The target is an RNA-binding protein from Eubacteriales.

Target sequence: MKQARCPQQQRKIQAGAAVKATQGHDRGRLYLVIERDADQVQLCDGAYRPVTKPKAKNIKHLVHVSDLIEASQLIADLNALSCEREKDIYIRRLLKQVAENEK

Starting binder sequence: QYYRVEQMAEYPNAKLDLIINKKGRAALYLKAGDNYYQSNYMSPEEARKLAKEFVKIVKEKGITDPDEIAKVFEEVIQ

In silico complex, binder last:
């Protein structure tokens, strides 16, 4: 995302970002973006949506909350964890940083 | 969701990676300064071709500024 003009936070919705749903049945839920392809993202929270069941959403139904990790580092960290349970725990820990910042 | 990461190039203030998802499709991911840029997903062959073109242009023009590196990236991945 270029910084010369950044009118809305939706332009920061990339893998490694924390986002909240703004529409749909899951409005208000916090997710980690696992992958982005054009305007579509795959989302996990390590609980409601574990790594085995990512949620697909359009970025227009999301708001950027925080940058938690660089995309390539996220993938490296997930690849280093041997099982899906550990990946879900890792994702929950990342997202907990957002809650602590919002005290 | 196991994705592969392959570093395609590294510069003092920028890094280009190729990411392959579980479906076998690839995207280029550039960190330039504090900013992140990504292509759409495509075939791995096309992604590597674009990465090589990017590297060639950056080298030929002697570009070191991260904002200019990002401009090259965006032009290449159009």
């Amino acid at each position: 995302m270029k910084q010369a003009r950044c009118p809305q936070q939706q332009r920061k919705i990339q893998a490694g970002a924390a986002v909240k749903a703004t529409q749909g049945h899951d409005r208000g839920r916090l997710y980690l973006v696992i992958e982005r392809d054009a305007d579509q993202v795959q989302l996990c929270d390590g609980a409601y949506r574990p790594v085995t069941k990512p949620k697909a959403k359009n970025i227009k139904h999301l708001v950027h909350v925080s940058d938690l990790i660089e995309a390539s580092q996220l993938i490296a960290d997930l690849n280093a964890l041997s099982c899906e349970r550990e990946k879900d725990i890792y994702i929950r820990r990342l997202l907990k940083q957002v809650a602590e910042n919002e005290k | 969701q196991y994705y592969r990461v392959e570093q395609m190039a590294e510069y003092p203030n920028a890094k280009l990676d190729l990411i392959i998802n579980k479906k076998g499709r690839a995207a280029l991911y550039l960190k330039a300064g504090d900013n992140y840029y990504q292509s759409n997903y495509m075939s791995p062959e096309e992604a590597r071709k674009l990465a090589k073109e990017f590297v060639k242009i950056v080298k030929e023009k002697g570009i070191t500024d991260p904002d200019e590196i990002a401009k090259v990236f965006e032009e290449v991945i159009q």

All structures and binding outcomes described here were predicted by computation, and none was measured.

The first design changed asparagine 21, in the binder's second strand, to valine. The asparagine had rested against target Glu35. In terms of predicted binding, the change made the binder far inferior to the starting sequence, which remained the reference. Val21 left the binder without a reliable placement on the target. A branched hydrocarbon is probably a poor substitute for a polar amide beside a carboxylate.

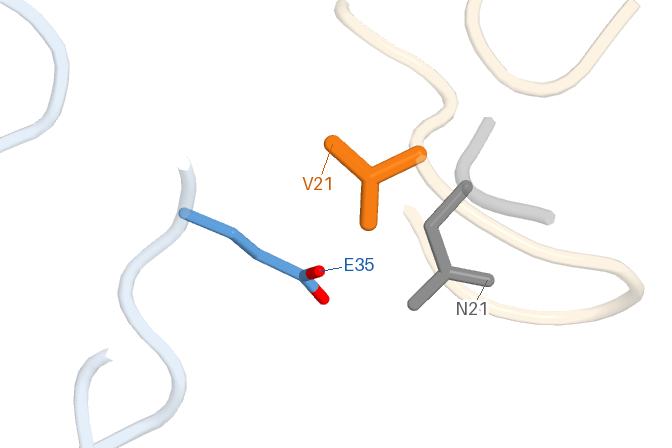
Asparagine 21 to valine near target Glu35, with the old side chain in gray, the new one in orange and the target residue in blue. Here and below, any dashes link polar atoms that lie close in one sampled model; only those that persist from model to model count as bonds in the text.

In the binder's first strand, valine 5 was changed to glutamine. The valine had lain against target Ile75. Set against the reference, this variant was predicted to be a stronger binder, and it became the new reference. The binder shifted, and Gln5 touched target Ile75 and Ala76 while hydrogen bonding to the backbone of Ser72 and Ala76. The longer side chain apparently preserved the nonpolar contact and added an amide that could reach the target's main chain.

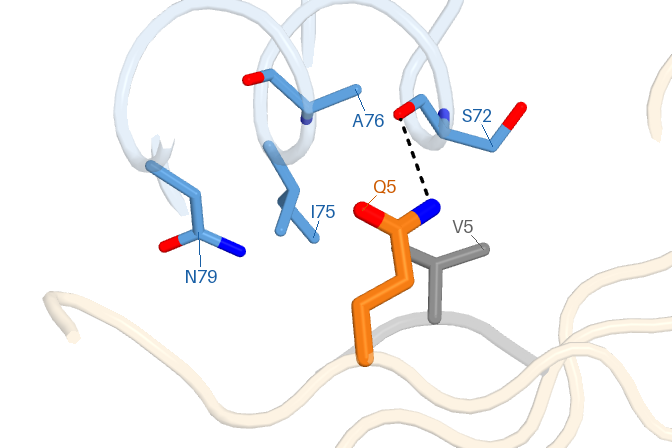
Valine 5 to glutamine, with target Ser72, Ile75, Ala76 and Asn79.

The next design changed aspartate 17 to glutamate in the second strand, where the aspartate only grazed target Ser72. With this change, predicted binding improved, and the design became the reference. Glu17 formed a hydrogen bond to Ser72, and binder Gln5 gained one to the same serine. The charge was unaltered, so the benefit probably came from the reach of the extra methylene group.

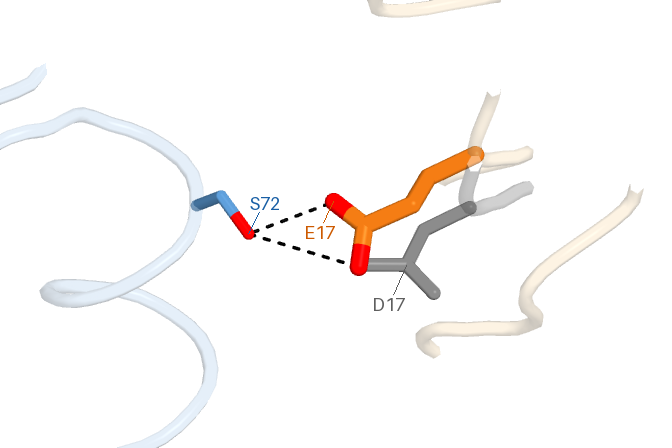
Aspartate 17 to glutamate, with target Ser72.

Lysine 31, which formed a salt bridge from the binder's third strand to target Glu70, was changed to arginine. Once this change was made, the binder was expected to grip the target about as tightly as the reference did, and lysine was retained. Arg31 kept the salt bridge and leaned against Glu70 as the binder shifted. Either positive group seemed able to serve this acidic partner.

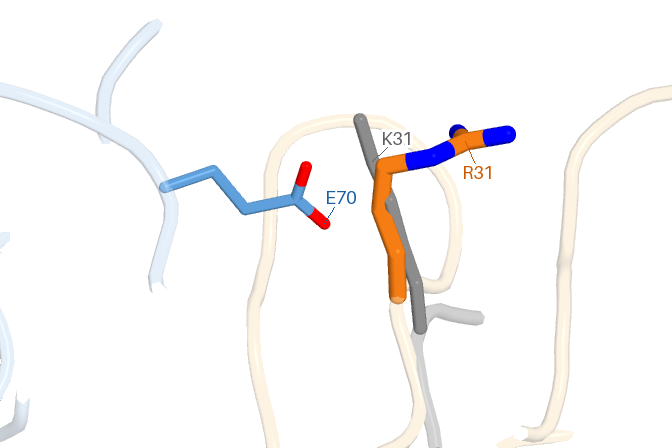
Lysine 31 to arginine, with target Glu70.

Binder asparagine 21 was then changed to arginine. In the current reference, the asparagine both touched target Glu35 and hydrogen bonded to it. As a modelled binder, the design was far inferior to the reference, and no dependable arrangement of the complex emerged. An opposite charge was evidently not enough. Taken with the valine result, this suggested that the site needs a side chain that is both compact and polar.

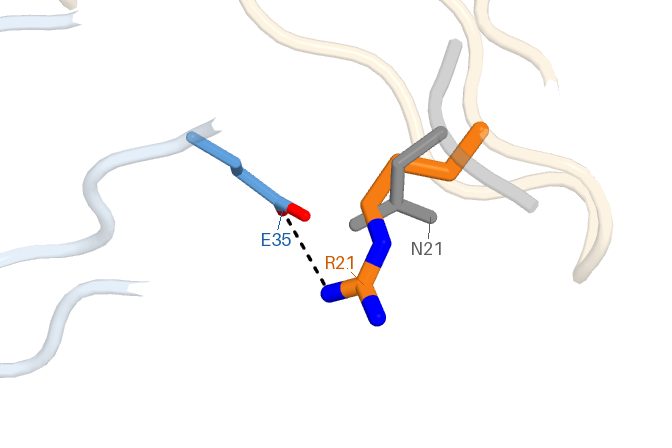
Asparagine 21 to arginine, with target Glu35.

Also in the binder's second strand, isoleucine 19 was changed to leucine. The isoleucine had been in contact with target Ile75. Compared with the reference, the variant was a weaker binder in the prediction and was set aside. Leu19 still met Ile75, but binder Tyr29 lost its contact with that residue, and binder Gln5 lost a hydrogen bond to target Ser72. Moving the side chain's branch point may have disturbed the fit of its neighbors.

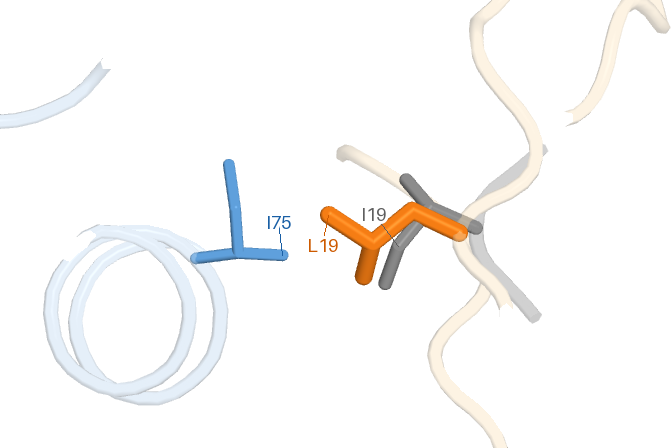
Isoleucine 19 to leucine, with target Ile75.

In the binder's fourth strand, asparagine 35 was changed to tyrosine. The asparagine had made only glancing contact with target Arg5. With tyrosine in place, computed binding held steady, and the reference stayed as it was. Tyr35 lay against target Gln10, a new contact that seemed to contribute little.

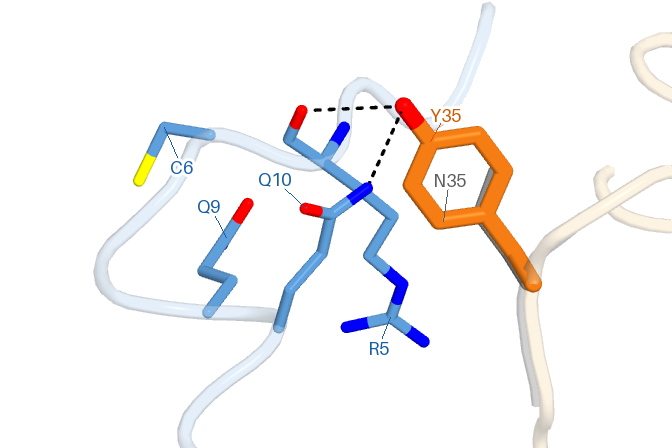
Asparagine 35 to tyrosine, with target Arg5, Cys6, Gln9 and Gln10.

Another design changed binder isoleucine 19, the neighbor of target Ile75, to alanine. After this change, the binder was predicted to hold the target far more loosely than the reference did. Its position on the target could not be assigned with confidence. Alanine removes most of the nonpolar side chain, and since leucine had also fallen short, both the bulk and the shape of isoleucine probably mattered.

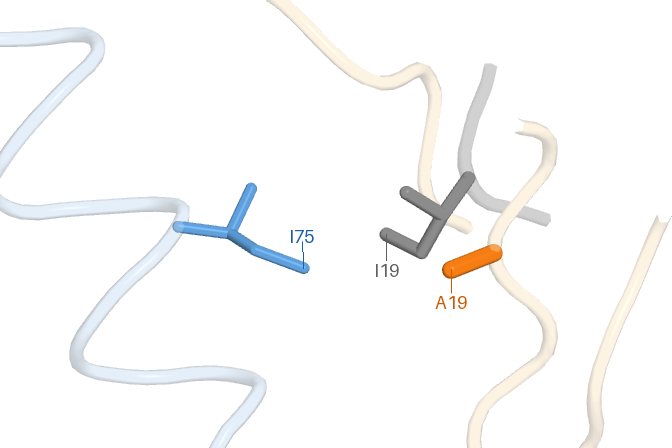
Isoleucine 19 to alanine, with target Ile75.

Tyrosine 29, in the binder's third strand, was changed to arginine. The tyrosine had sat against target Ala71 and Ile75. For binding the target, the change was predicted to leave the design far inferior to the reference. Arg29 touched target Gln14 and Ala71 but not Ile75, and the binder moved. Binder Asn21 lost its hold on target Glu35, and the hydrogen bond from binder Gln5 to target Ser72 gave way to simple contact. New interactions, including a salt bridge from binder Lys15 to target Glu70, did not compensate. A charged side chain presumably suited this nonpolar patch less well than an aromatic ring.

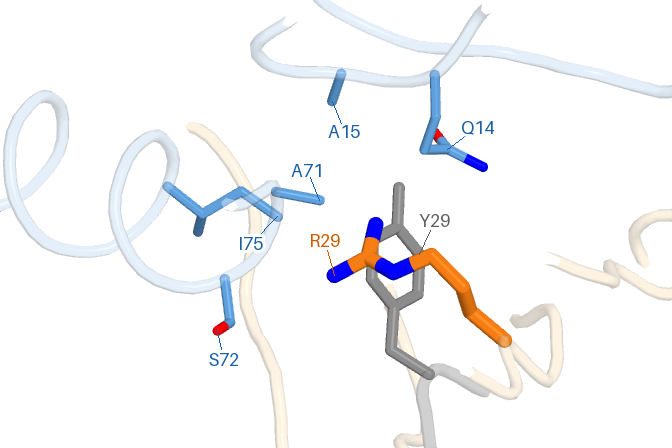
Tyrosine 29 to arginine, with target Gln14, Ala15, Ala71, Ser72 and Ile75.

Glutamine 38, in the binder's fourth strand, was changed to glutamate. The glutamine had hydrogen bonded to the backbone of target Arg36. Set against the reference, the variant was computed to be a much weaker binder. Glu38 lost that bond and merely brushed target Gln14. The two side chains are similar in size, but only the amide can donate a hydrogen bond to a backbone carbonyl, which likely explained the difference.

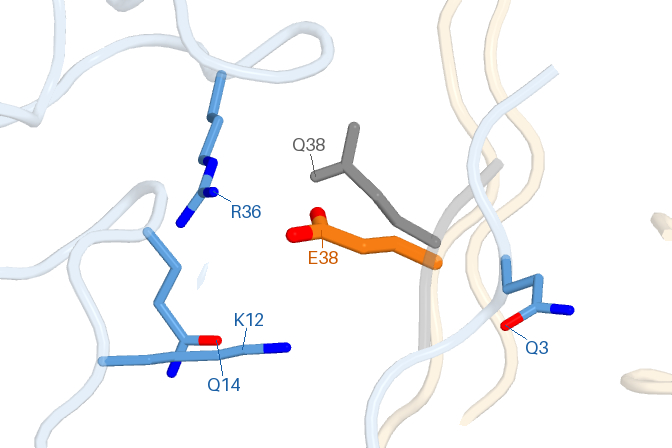
Glutamine 38 to glutamate, with target Gln3, Lys12, Gln14 and Arg36.

The adjacent binder residue, tyrosine 37, was changed to glutamate. It had scarcely reached target Arg5. With this change, predicted binding stayed about level, and the reference was kept. Glu37 had no persistent contact with the target, and the salt bridge from binder Lys31 to target Glu70 disappeared. Neither the ring nor that bridge appeared to be essential.

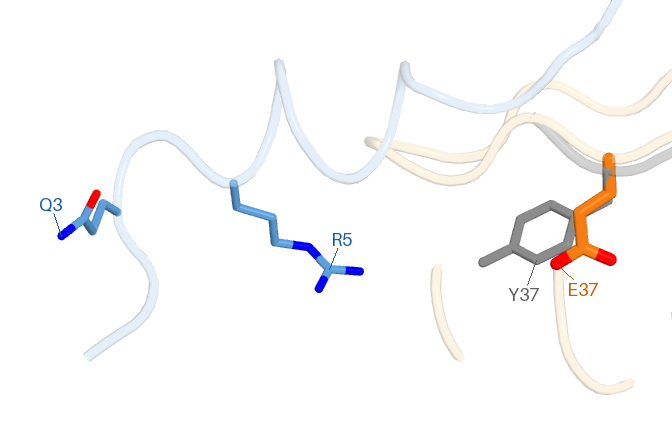
Tyrosine 37 to glutamate, with target Gln3 and Arg5.

In the binder's N-terminal loop, tyrosine 3 was changed to phenylalanine. The tyrosine had rested on target Glu35 and hydrogen bonded to it, and had made a backbone hydrogen bond with target Asn79. Once the hydroxyl was removed, the binder was expected to grip much more loosely than the reference. Phe3 kept the backbone bond and touched target Ile34, Glu35 and Ile75, but the hydrogen bond to Glu35 was gone. The binder also shifted, and its Asn40 lost a bond to the backbone of target Ala38. The hydroxyl therefore seemed to help hold the binder in register.

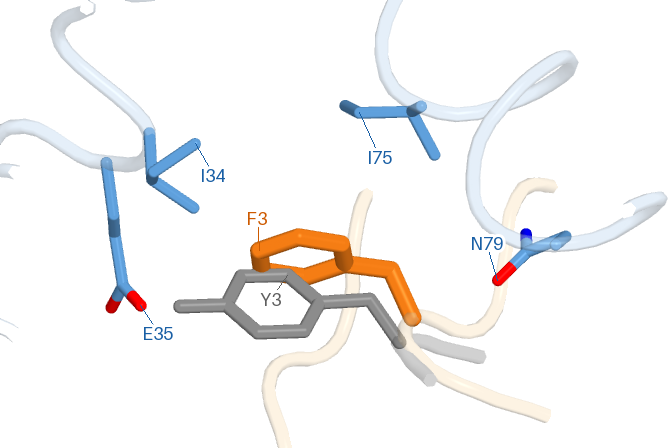
Tyrosine 3 to phenylalanine, with target Ile34, Glu35, Ile75 and Asn79.

In the same loop, tyrosine 2 was changed to methionine. The tyrosine had contacted target Ile34, Leu78 and Lys87, with a backbone hydrogen bond to Asn79. In terms of predicted binding, the design was on par with the reference and was not carried forward. Met2 touched target Val51, Leu78 and Lys87 and kept the backbone bond. The binder shifted, its Gln5 and Glu17 lost hydrogen bonds to target Ser72, and its Tyr29 left target Ile75. A flexible nonpolar chain could apparently stand in for the ring, although the contacts did not explain why those losses cost so little.

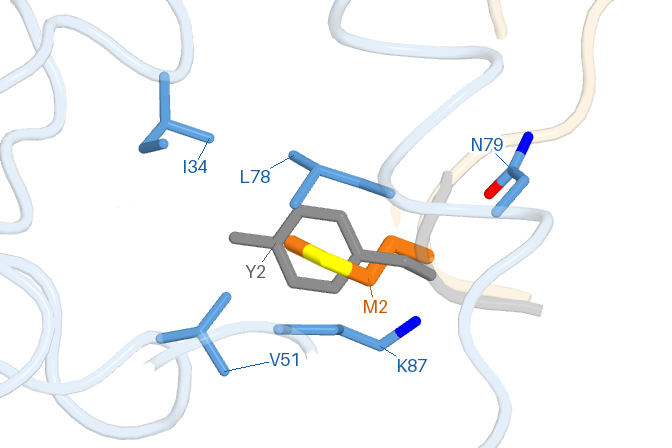
Tyrosine 2 to methionine, with target Ile34, Val51, Leu78, Asn79 and Lys87.

Tyrosine 41, in the loop after the binder's fourth strand, was changed to lysine. It had lain against target Glu35 and Asp37 and made a backbone hydrogen bond with Asp37. Relative to the reference, the variant was predicted to be a far weaker binder, and it had no well-defined position on the target. Although lysine complements these acidic residues in charge, the broad surface of the ring was probably more useful.

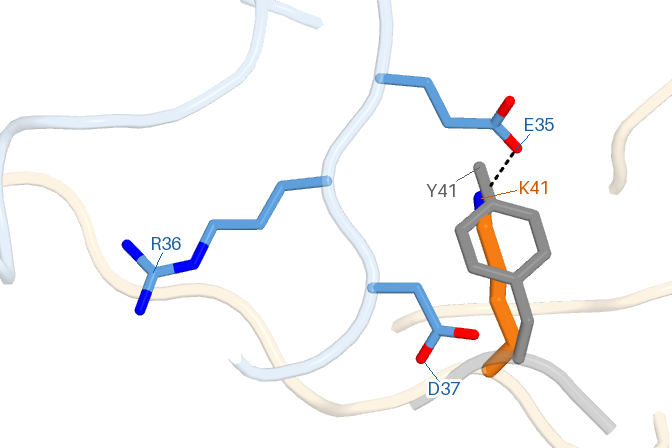
Tyrosine 41 to lysine, with target Glu35, Arg36 and Asp37.

In the binder's second helix, aspartate 67 was changed to asparagine. The aspartate had formed a salt bridge with target Arg5. With the charge removed, modelled binding held steady, and the reference stood. Asn67 made no lasting target contact. Binder Gln1 also parted from target Asn79, and binder Gln5 and Glu17 lost hydrogen bonds to target Ser72. The bridge to Arg5 thus appeared dispensable.

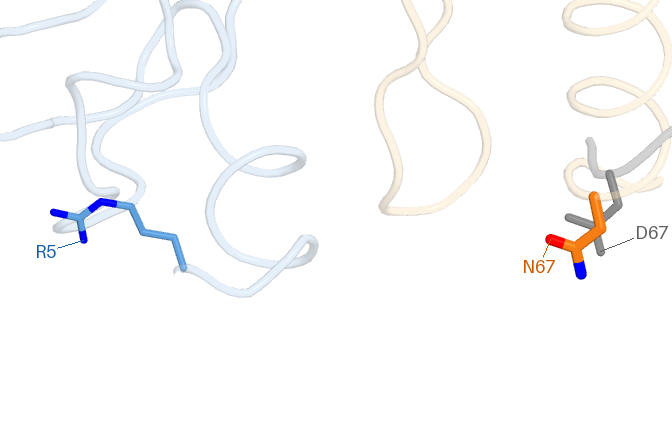
Aspartate 67 to asparagine, with target Arg5.

Tyrosine 36, in the binder's fourth strand, was changed to phenylalanine. The tyrosine had touched target Glu70 and hydrogen bonded to it. Once this change was made, the binder was predicted to grip the target far more tightly than the reference did, and it became the new reference. The binder settled differently, with Phe36 against target Gln14 and Ala71 and making a backbone hydrogen bond with Lys12, while binder Gln5 lost its bond to the side chain of target Ser72. Losing the hydroxyl may have released the ring from Glu70 to find a better seat. The same substitution had been costly at position 3, so the worth of a hydroxyl seemed to depend on its surroundings.

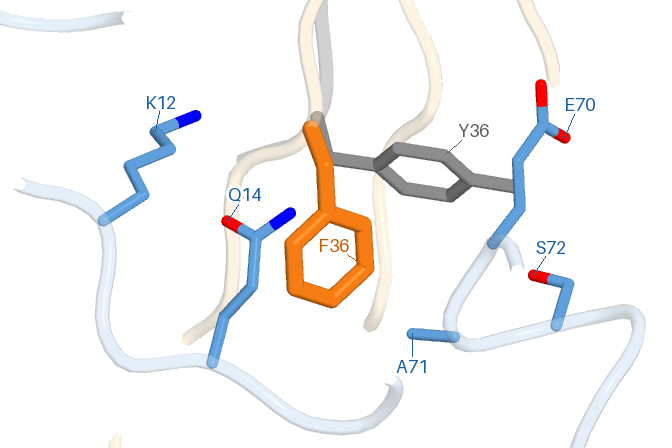
Tyrosine 36 to phenylalanine, with target Lys12, Gln14, Glu70, Ala71 and Ser72.

Binder glutamine 5 was next changed to lysine. In the new reference, the glutamine touched target Ile75 and hydrogen bonded to the backbone of Ser72. In expected binding, lysine left the design on par with the reference, and glutamine was retained. Lys5 preserved both interactions and added a hydrogen bond to the serine's side chain. Like glutamine, it offers a nonpolar stem ending in a hydrogen bond donor, which probably made the two interchangeable.

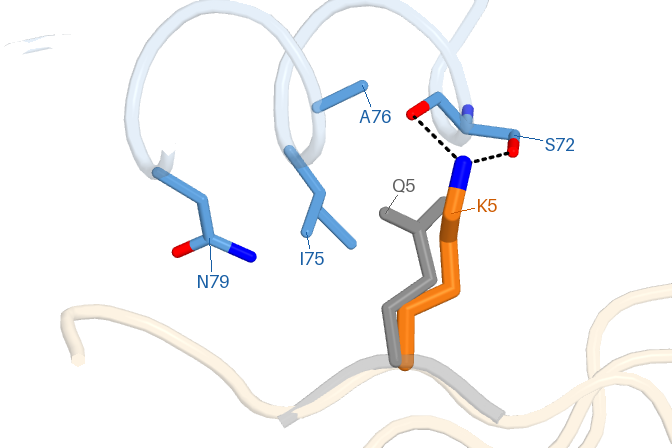
Glutamine 5 to lysine, with target Ser72, Ile75, Ala76 and Asn79.

The same glutamine 5, with its contacts to target Ile75 and the Ser72 backbone, was also changed to glutamate. Set against the reference, this variant was a much weaker binder in the prediction. The binder shifted, and Glu5 stayed on Ile75 but bonded to target Asn79 in place of Ser72. Unlike glutamine and lysine, glutamate cannot donate to a backbone carbonyl, and unlike the original valine, it brings a negative charge that such an oxygen may repel.

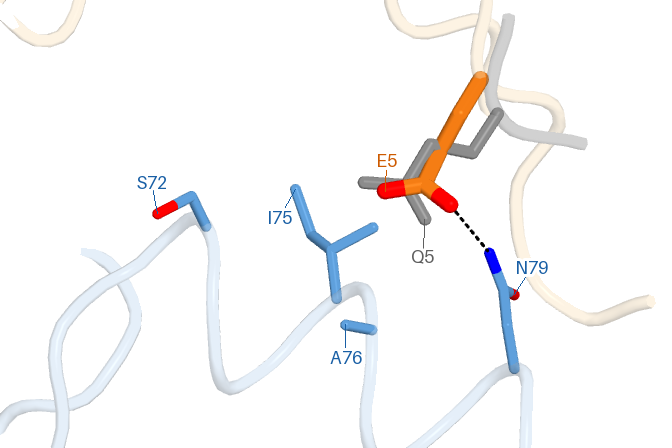
Glutamine 5 to glutamate, with target Ser72, Ile75, Ala76 and Asn79.

Binder tyrosine 2 was changed to phenylalanine. The tyrosine now contacted target Ile34, Val51, Leu78, Asn79 and Lys87, with a backbone hydrogen bond to Asn79. With phenylalanine, predicted binding was essentially unchanged, and tyrosine was kept. Phe2 reproduced all of these interactions. Together with the methionine result, this suggested that the site calls for nonpolar bulk and has little use for the hydroxyl.

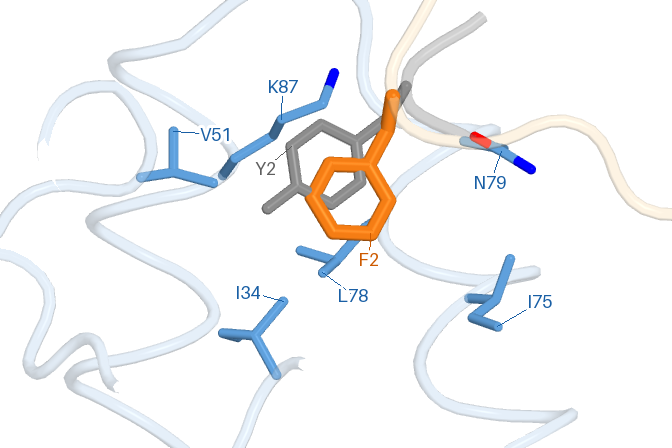
Tyrosine 2 to phenylalanine, with target Ile34, Val51, Ile75, Leu78, Asn79 and Lys87.

The best design overall combined valine 5 to glutamine, aspartate 17 to glutamate and tyrosine 36 to phenylalanine. It was predicted to bind far better than the starting sequence, and its interface was modelled with confidence.

Final binder sequence: QYYRQEQMAEYPNAKLELIINKKGRAALYLKAGDNFYQSNYMSPEEARKLAKEFVKIVKEKGITDPDEIAKVFEEVIQ

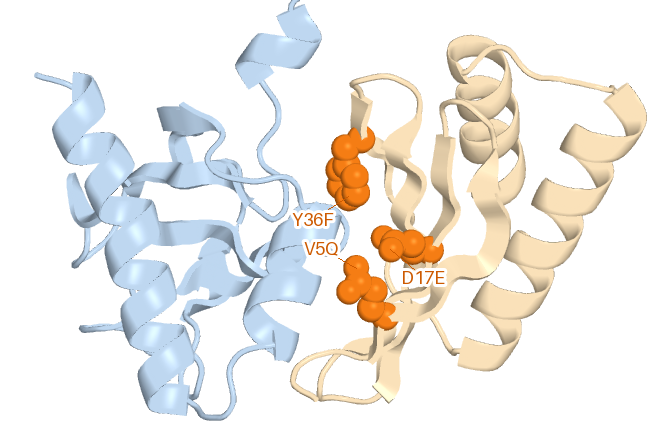
The whole final complex, with the target in pale blue, the binder in pale orange and the side chains that differ from the start as orange spheres.

Along target Glu35 to Ala38, the predictions favored neutral side chains that fit closely and can hydrogen bond. On the binder, these were Tyr3 and Asn21 bonding to Glu35, Gln38 bonding to the Arg36 backbone, and Tyr41 covering Glu35 and Asp37. Around the target helix bearing Ala71, Ser72 and Ile75, they favored a binder with tyrosine at position 29, phenylalanine at 36, glutamate at 17 and a long donor such as glutamine or lysine at 5. Isoleucine was preferred at 19, although it was not among the final design's direct contacts. Binder position 2 accepted tyrosine, phenylalanine or methionine, position 31 accepted lysine or arginine, and the changes tried at 35, 37 and 67 made little difference.

The predictions disfavored glutamate at binder positions 5 and 38, loss of the hydroxyl at 3, leucine or alanine at 19, valine at 21 and arginine at 29. They also argued against placing a long, positively charged side chain at 21 or 41 merely because the target surface opposite is acidic.